Interviewer: The target is UPF0102 protein DCS79_03480, from Gammaproteobacteria.

Target sequence: MTRETAVATGRRFEALAADYLKVRGCRIAGQNFRCKAGEIDLIVTDAESKLIFVEVRFRSSNRFGGASASVTAHKQRRLRNSAKYYLLTHSEFKTHFCRFDVVALSTNRQTNEIDVNWIKAAFV

Starting minibinder: MMTKEEIKREIKIVEYEIVEALVAYWDADMDLEADNTPRNKRRKERERRRRYDLIEELEELKRELEAQ

Computed backbone of the complex, before any changes:
Amino acid sequence: MTRETAVATGRRFEALAADYLKVRGCRIAGQNFRCKAGEIDLIVTDAESKLIFVEVRFRSSNRFGGASASVTAHKQRRLRNSAKYYLLTHSEFKTHFCRFDVVALSTNRQTNEIDVNWIKAAFV
Amino acid sequence: MMTKEEIKREIKIVEYEIVEALVAYWDADMDLEADNTPRNKRRKERERRRRYDLIEELEELKRELEAQ
Repeated sequence: MTRETAVATGRRFEALAADYLKVRGCRIAGQNFRCKAGEIDLIVTDAESKLIFVEVRFRSSNRFGGASASVTAHKQRRLRNSAKYYLLTHSEFKTHFCRFDVVALSTNRQTNEIDVNWIKAAFV
Repeated sequence: MMTKEEIKREIKIVEYEIVEALVAYWDADMDLEADNTPRNKRRKERERRRRYDLIEELEELKRELEAQ
């Protein structure tokens, strides 16, 4: 898989995650937010006006230990730093309750369908 | 009594402090998960309360600005 193909595949799964969240009452506040501290895949508000920073993960399998919900301590720090930058540049969200979620997508090898697992409050 | 411009400046300062308190809360919670001590519990609660108090201050400043 080429670098462009891998990027296109990641964009597809991010789009699926965004659609999944919208159907469940979220509104998209940002996509692919980039800053000097890192990047955030999706930023949404839920029906209760929480601001949610979403890490989208995908794997071809949901085998045990696939780490579908697990985000490394290093990645967590990068996401927190990126969220800080987002909040400092978006006055409208500075007082929102904030949460970090994971949306894990995997292919069900039995059906070839995409399974979506929304892990709320995956880390602080 | 603060002028309209002074209130706007204070709002920006408090908004920055609200974000800083949130980051400090995240750091304290991470430290508590790694090392469960009464000190880390107190840090986490202190930052949570500080952010709450700052949000109340911000709302009061916004009301004062609207009254100008």

All structures here are computed, so every effect on binding is a prediction rather than a measurement.

What does the binder substitution Tyr52→Asn do?

Designer: It gives a large predicted loss. Tyr52, on helix 2, has no lasting target contact, yet the mutant cannot be placed reliably on the target. The contacts don't explain why. The starting design remains the current lead, the basis for the next mutant.

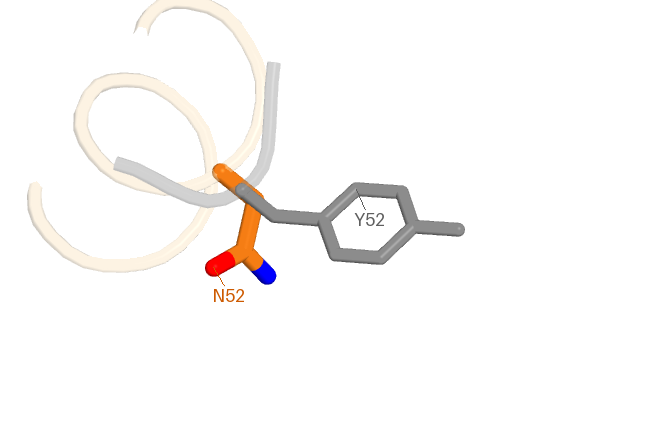
Tyr52→Asn overlaid on the earlier pose; close-ups show old side chains in gray, new ones in orange and any target residues in blue. Each close-up shows one of several predicted models, with close polar atoms joined by dashes; a bond that most other predictions lack is treated as absent in the text.

Interviewer: And Glu47→Ala, on the same helix?

Designer: The prediction is essentially unchanged. Neither side chain engages the target, and we keep glutamate.

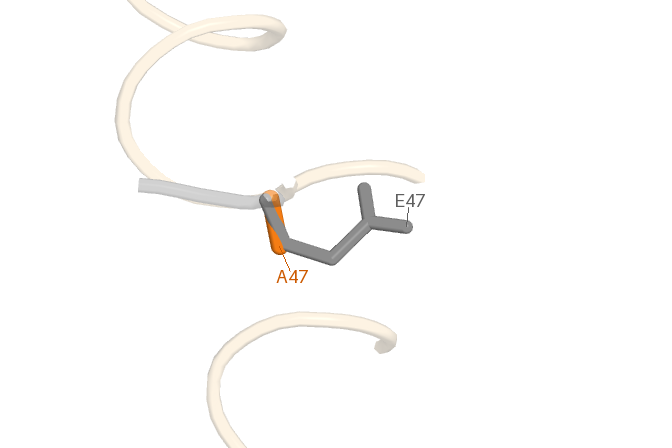
Glu47→Ala, with no target residue near enough to draw.

Interviewer: What about Glu33→Gln with Arg51→His?

Designer: That is a predicted loss, and the binding pose becomes uncertain. Glu33, on helix 1, has no consistent contact, but Arg51, on helix 2, hydrogen-bonds to the backbone of target Lys94 and His96. Histidine may be too short to reach, though this pair doesn't isolate it.

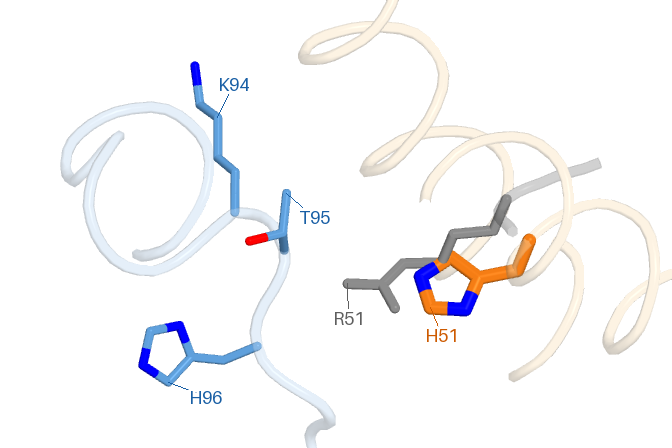
Arg51→His with target Lys94, Thr95 and His96.

Interviewer: How do Glu15→Lys and Lys62→Met fare together?

Designer: A large predicted loss follows, with no dependable pose. Glu15, on helix 1, lies against target Lys94, so a lysine there could repel it. Lys62 has no regular target partner, but its substitution may contribute too.

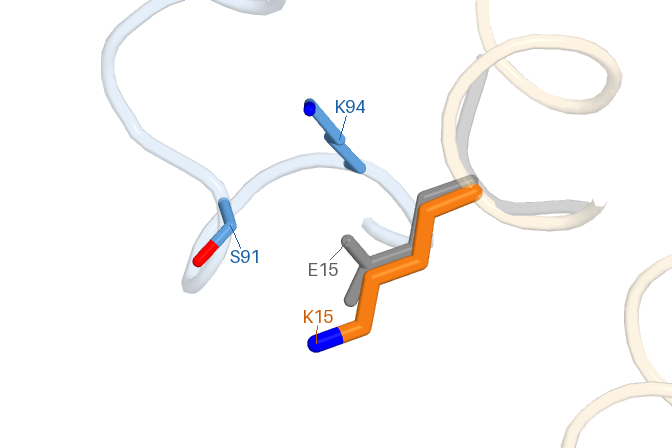
Glu15→Lys with target Ser91 and Lys94.

Interviewer: And Ile7→Leu with Val23→Ala, both on helix 1?

Designer: They are about neutral, and neither is kept. Position 7 stays out of the interface. Alanine at 23 still meets target Lys84 as valine does, suggesting that a smaller side chain suffices.

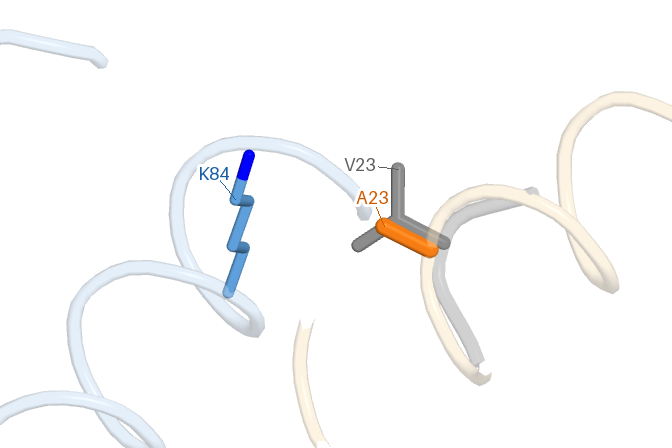
Val23→Ala with target Lys84.

Interviewer: What happens with Val19→Ala and Leu58→Met?

Designer: The predicted loss is large, and the mutant has no convincing placement. Val19, on helix 1, nestles against target Leu87, Leu88 and Lys94, whereas Leu58, on helix 2, only grazes target Thr95. Trimming valine probably leaves a hydrophobic gap, although either substitution could matter.

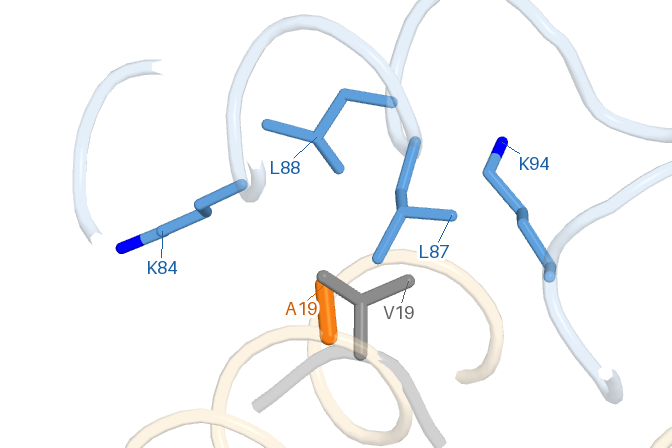
Val19→Ala with target Lys84, Leu87, Leu88 and Lys94.

Interviewer: And Arg51→Lys with Leu58→Gly?

Designer: They bring a large predicted loss and an unresolved pose. Lysine keeps the charge but lacks arginine's broad hydrogen-bonding group, which may be needed to bridge the backbone of target Lys94 and His96. Glycine removes the side chain near target Thr95 and could also loosen the helix.

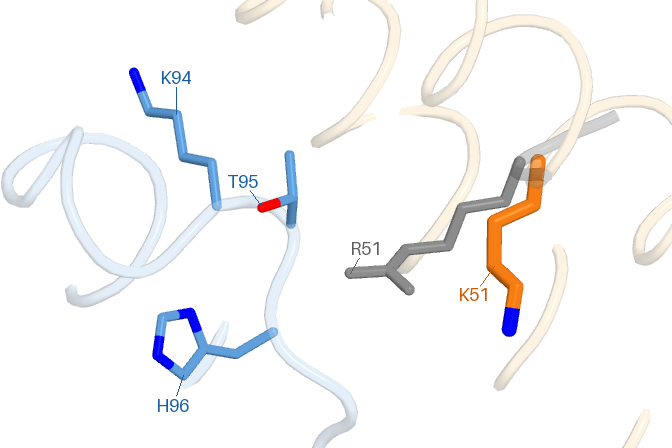
Arg51→Lys overlaid on the earlier pose, with target Lys94, Thr95 and His96.

Interviewer: What does Glu20→Met do on helix 1?

Designer: It yields a predicted gain and becomes the current lead. Glutamate forms a salt bridge with target Lys84, while methionine rests against both that lysine and target Leu88. Covering the leucine and the lysine's hydrocarbon stem is plausibly worth more than a charge pair competing with water.

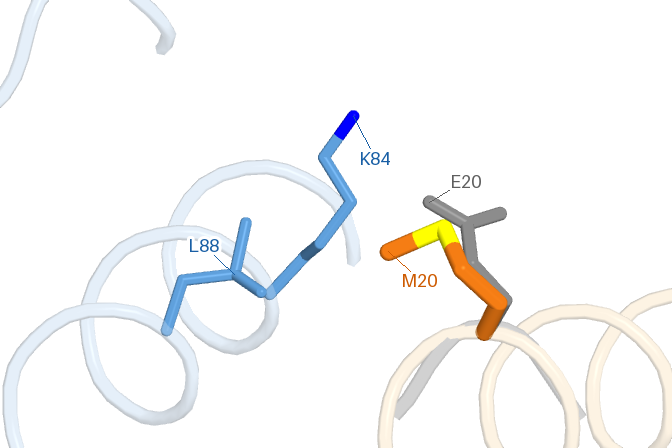
Glu20→Met with target Lys84 and Leu88.

Interviewer: With Met20 in place, what about Glu15→Lys alone?

Designer: By itself it causes a large predicted loss. Position 15 switches from target Lys94 to Thr95, and binder Met20 loses its contact with target Lys84. That fits repulsion between the new lysine and Lys94 disturbing the helix's seating.

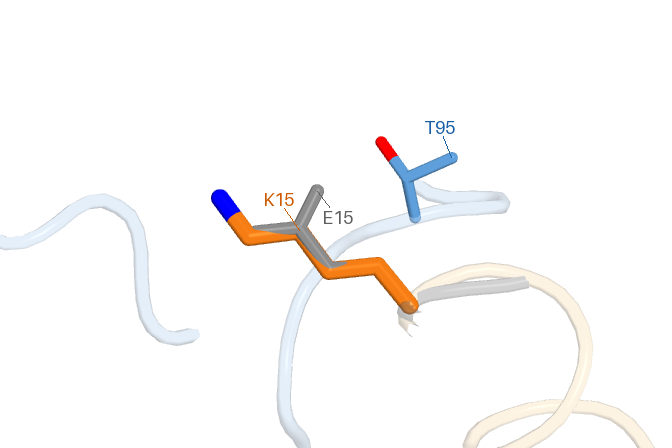
Glu15→Lys with target Thr95, the old binder overlaid on the new pose.

Interviewer: And Leu58→Lys?

Designer: This is a predicted loss. Leucine brushes target Thr95, and lysine only skims that residue and target Ser91. Such faint contacts explain little; leucine may instead help hold the binder's helices together.

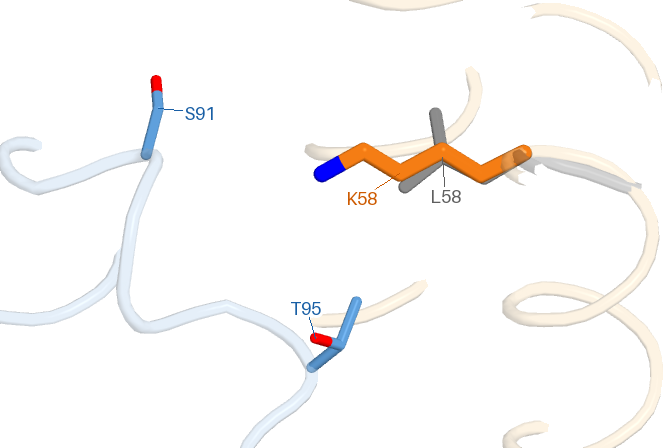
Leu58→Lys with target Ser91 and Thr95.

Interviewer: How about Tyr52→Asn with Leu58→Ala?

Designer: The pair produces a large predicted loss, leaving no trustworthy pose. Between them, the original residues offer only Leu58's light touch on target Thr95. Their bulk might support the binder's own fold.

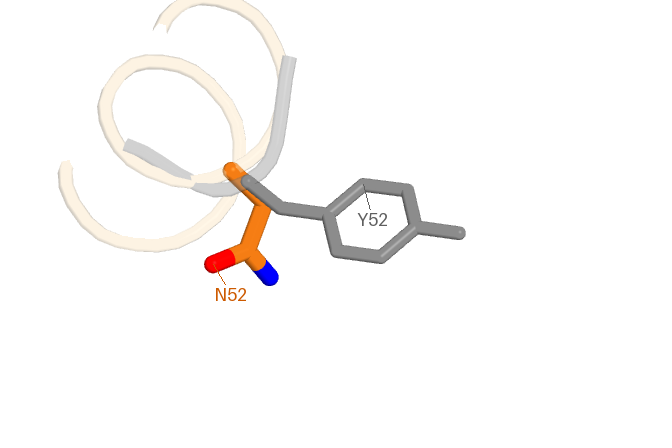
Tyr52→Asn overlaid on the earlier pose, with no target residue near enough to draw.

Interviewer: What about Glu33→Gln on its own?

Designer: The prediction holds level, so it isn't adopted. In the current lead, Glu33 just reaches target Val124, and glutamine gives up that touch. This points toward Arg51→His as the cause of the earlier pair's loss.

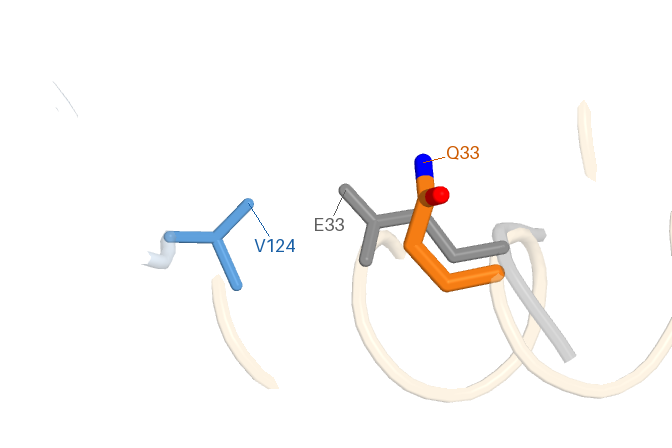
Glu33→Gln with target Val124.

Interviewer: And the charge reversal Arg46→Glu?

Designer: It makes no appreciable predicted difference. Neither residue at this helix 2 position has a stable target contact, and arginine stays.

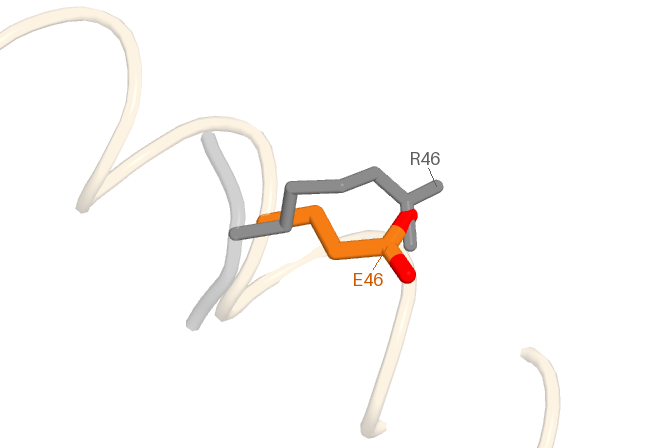
Arg46→Glu, with no target residue near enough to draw.

Interviewer: What does Met30→Leu do on helix 1?

Designer: It roughly ties with the current lead, which keeps methionine. Both side chains lightly touch target Arg80 and Val124, so these similar hydrophobic residues seem interchangeable here.

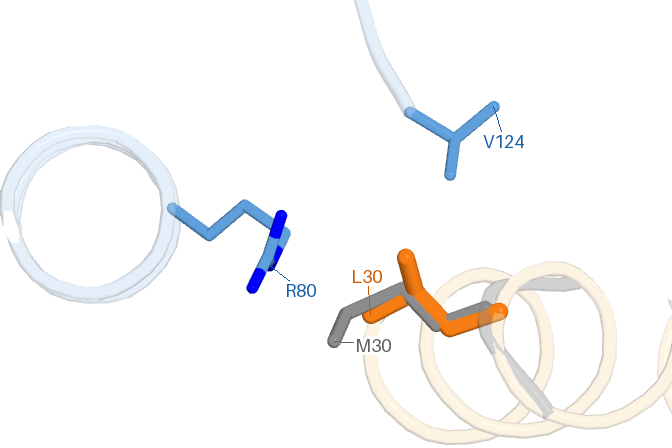
Met30→Leu with target Arg80 and Val124.

Interviewer: And Glu15→Lys with Tyr25→Phe?

Designer: There is a large predicted loss, and the binder shifts. Position 15 again trades target Lys94 for Thr95, while Phe25 grazes target Arg80 and Val124, where tyrosine has no lasting contact. Binder Tyr16 moves from target Leu88 to Lys94, binder Val19 leaves target Leu87 and Leu88 and picks up Thr95, and binder Trp26 gains Leu87. The new contacts apparently don't compensate, and Glu15→Lys alone is enough for a large loss.

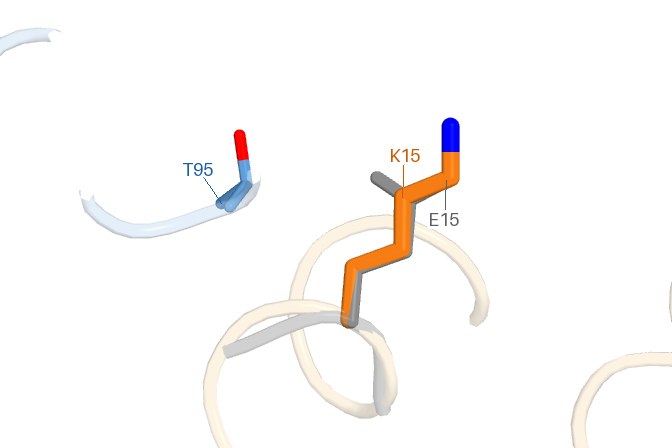
Glu15→Lys with target Thr95, the old binder overlaid on the new pose.

Interviewer: What about Met30→Asp?

Designer: The result is a predicted loss. Aspartate forms a salt bridge with target Arg80 but gives up methionine's slight contact with target Val124. Since leucine is tolerated, this spot seems to prefer a nonpolar side chain; the bridge may not repay the cost of stripping water from the charges.

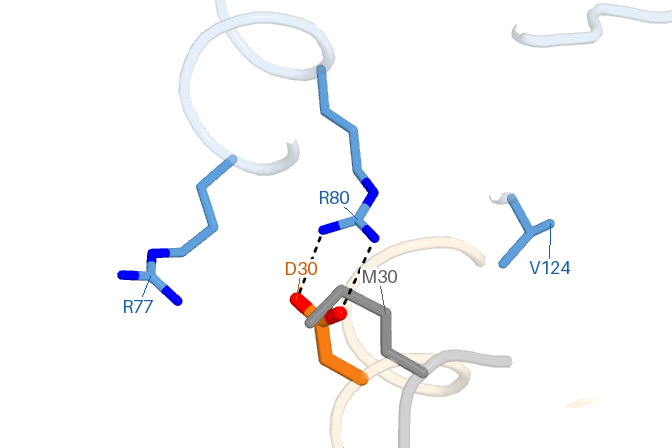
Met30→Asp with target Arg77, Arg80 and Val124.

Interviewer: And Arg51→Thr?

Designer: A large loss is predicted, with no reliable placement. In the current lead, arginine bonds to the backbone of target Lys94 and His96 and leans on Thr95 between them. Threonine is probably too short to reach, and is also less suited to a helix.

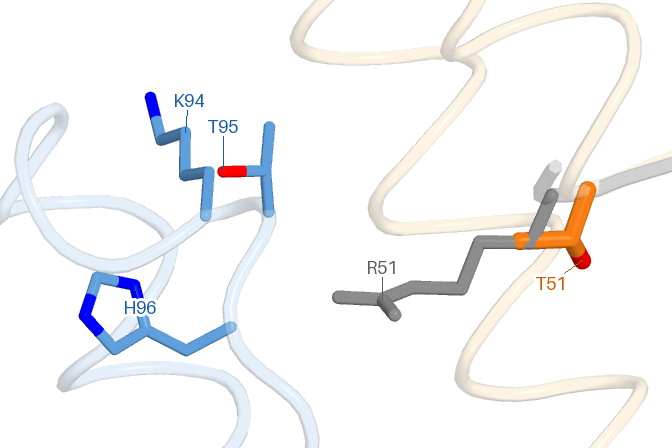
Arg51→Thr overlaid on the earlier pose, with target Lys94, Thr95 and His96.

Interviewer: How do Asp29→Trp and Glu33→Leu fare on helix 1?

Designer: Together they give a large predicted gain, and both enter the current lead. Trp29 sits against target Val124 as aspartate does, Leu33 still only brushes it, and binder Met30 now settles firmly against it. Replacing two acids with hydrophobic side chains probably gives that valine more suitable surroundings, but neither substitution can be credited alone.

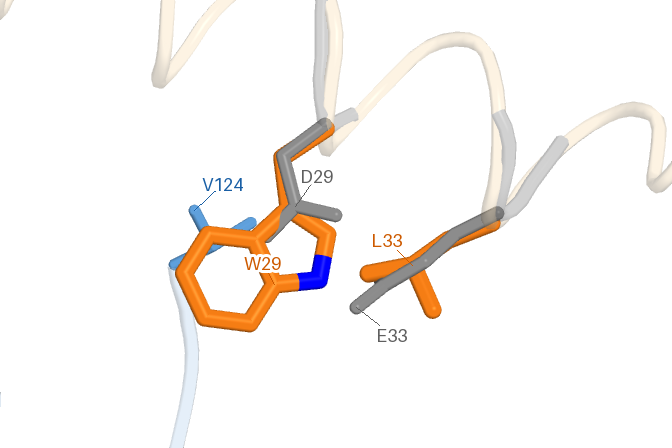
Asp29→Trp and Glu33→Leu with target Val124.

Interviewer: And Glu66→Ala, on helix 2?

Designer: The prediction hardly moves, so glutamate stays. Neither residue engages the target. Binder Trp26 loses its contact with target Val124, without an evident cost.

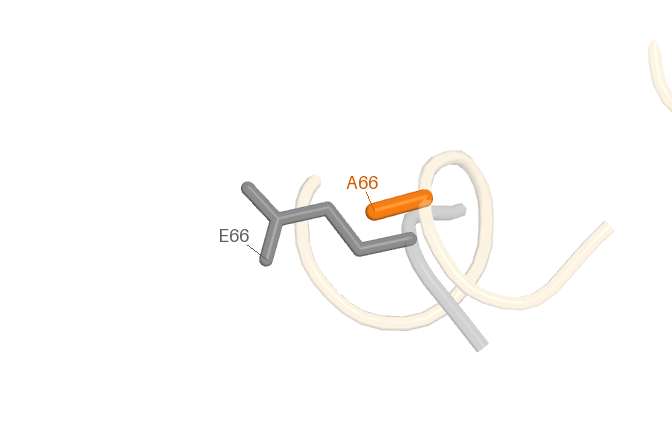
Glu66→Ala, with no target residue near enough to draw.

Interviewer: Which design comes out best overall?

Designer: The one carrying Glu20→Met, Asp29→Trp and Glu33→Leu, with a large predicted gain over the start and a confidently modeled interface.

Final sequence: MMTKEEIKREIKIVEYEIVMALVAYWDAWMDLLADNTPRNKRRKERERRRRYDLIEELEELKRELEAQ

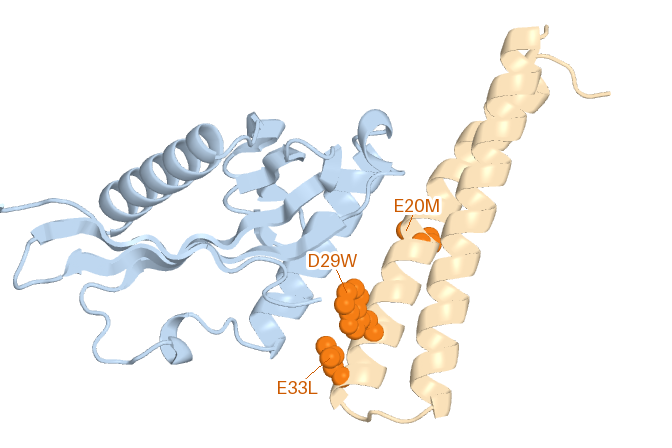
The final complex, with the target pale blue, the binder pale orange and the substituted Met20, Trp29 and Leu33 side chains as orange spheres.

Interviewer: So what does this target want from a binder?

Designer: The predictions favor a largely hydrophobic face on helix 1. Binder Tyr16, Val19, Met20 and Val23 cover the target helix bearing Lys84, Leu87 and Leu88, with alanine tolerated at 23. Binder Leu22 meets target Cys98, and the large aromatic Trp26 spans target Arg80, Ala83, Phe100 and Val124, though neither position is varied here. Around that valine, the favored binder residues are methionine or leucine at 30 and the Trp29 and Leu33 pair.

Near the target's Lys94 to His96 stretch, the predictions favor glutamate at binder position 15 and arginine at 51 for backbone hydrogen bonds, with binder Ile55 against target Thr95. They also favor keeping binder Tyr52 and Leu58 despite little or no target contact.

They disfavor lysine at 15 or 58, asparagine at 52, aspartate at 30 and replacing Arg51. At both 20 and 30, a nonpolar side chain is predicted to do better than a salt bridge, so a basic residue on this target doesn't always call for an acidic partner.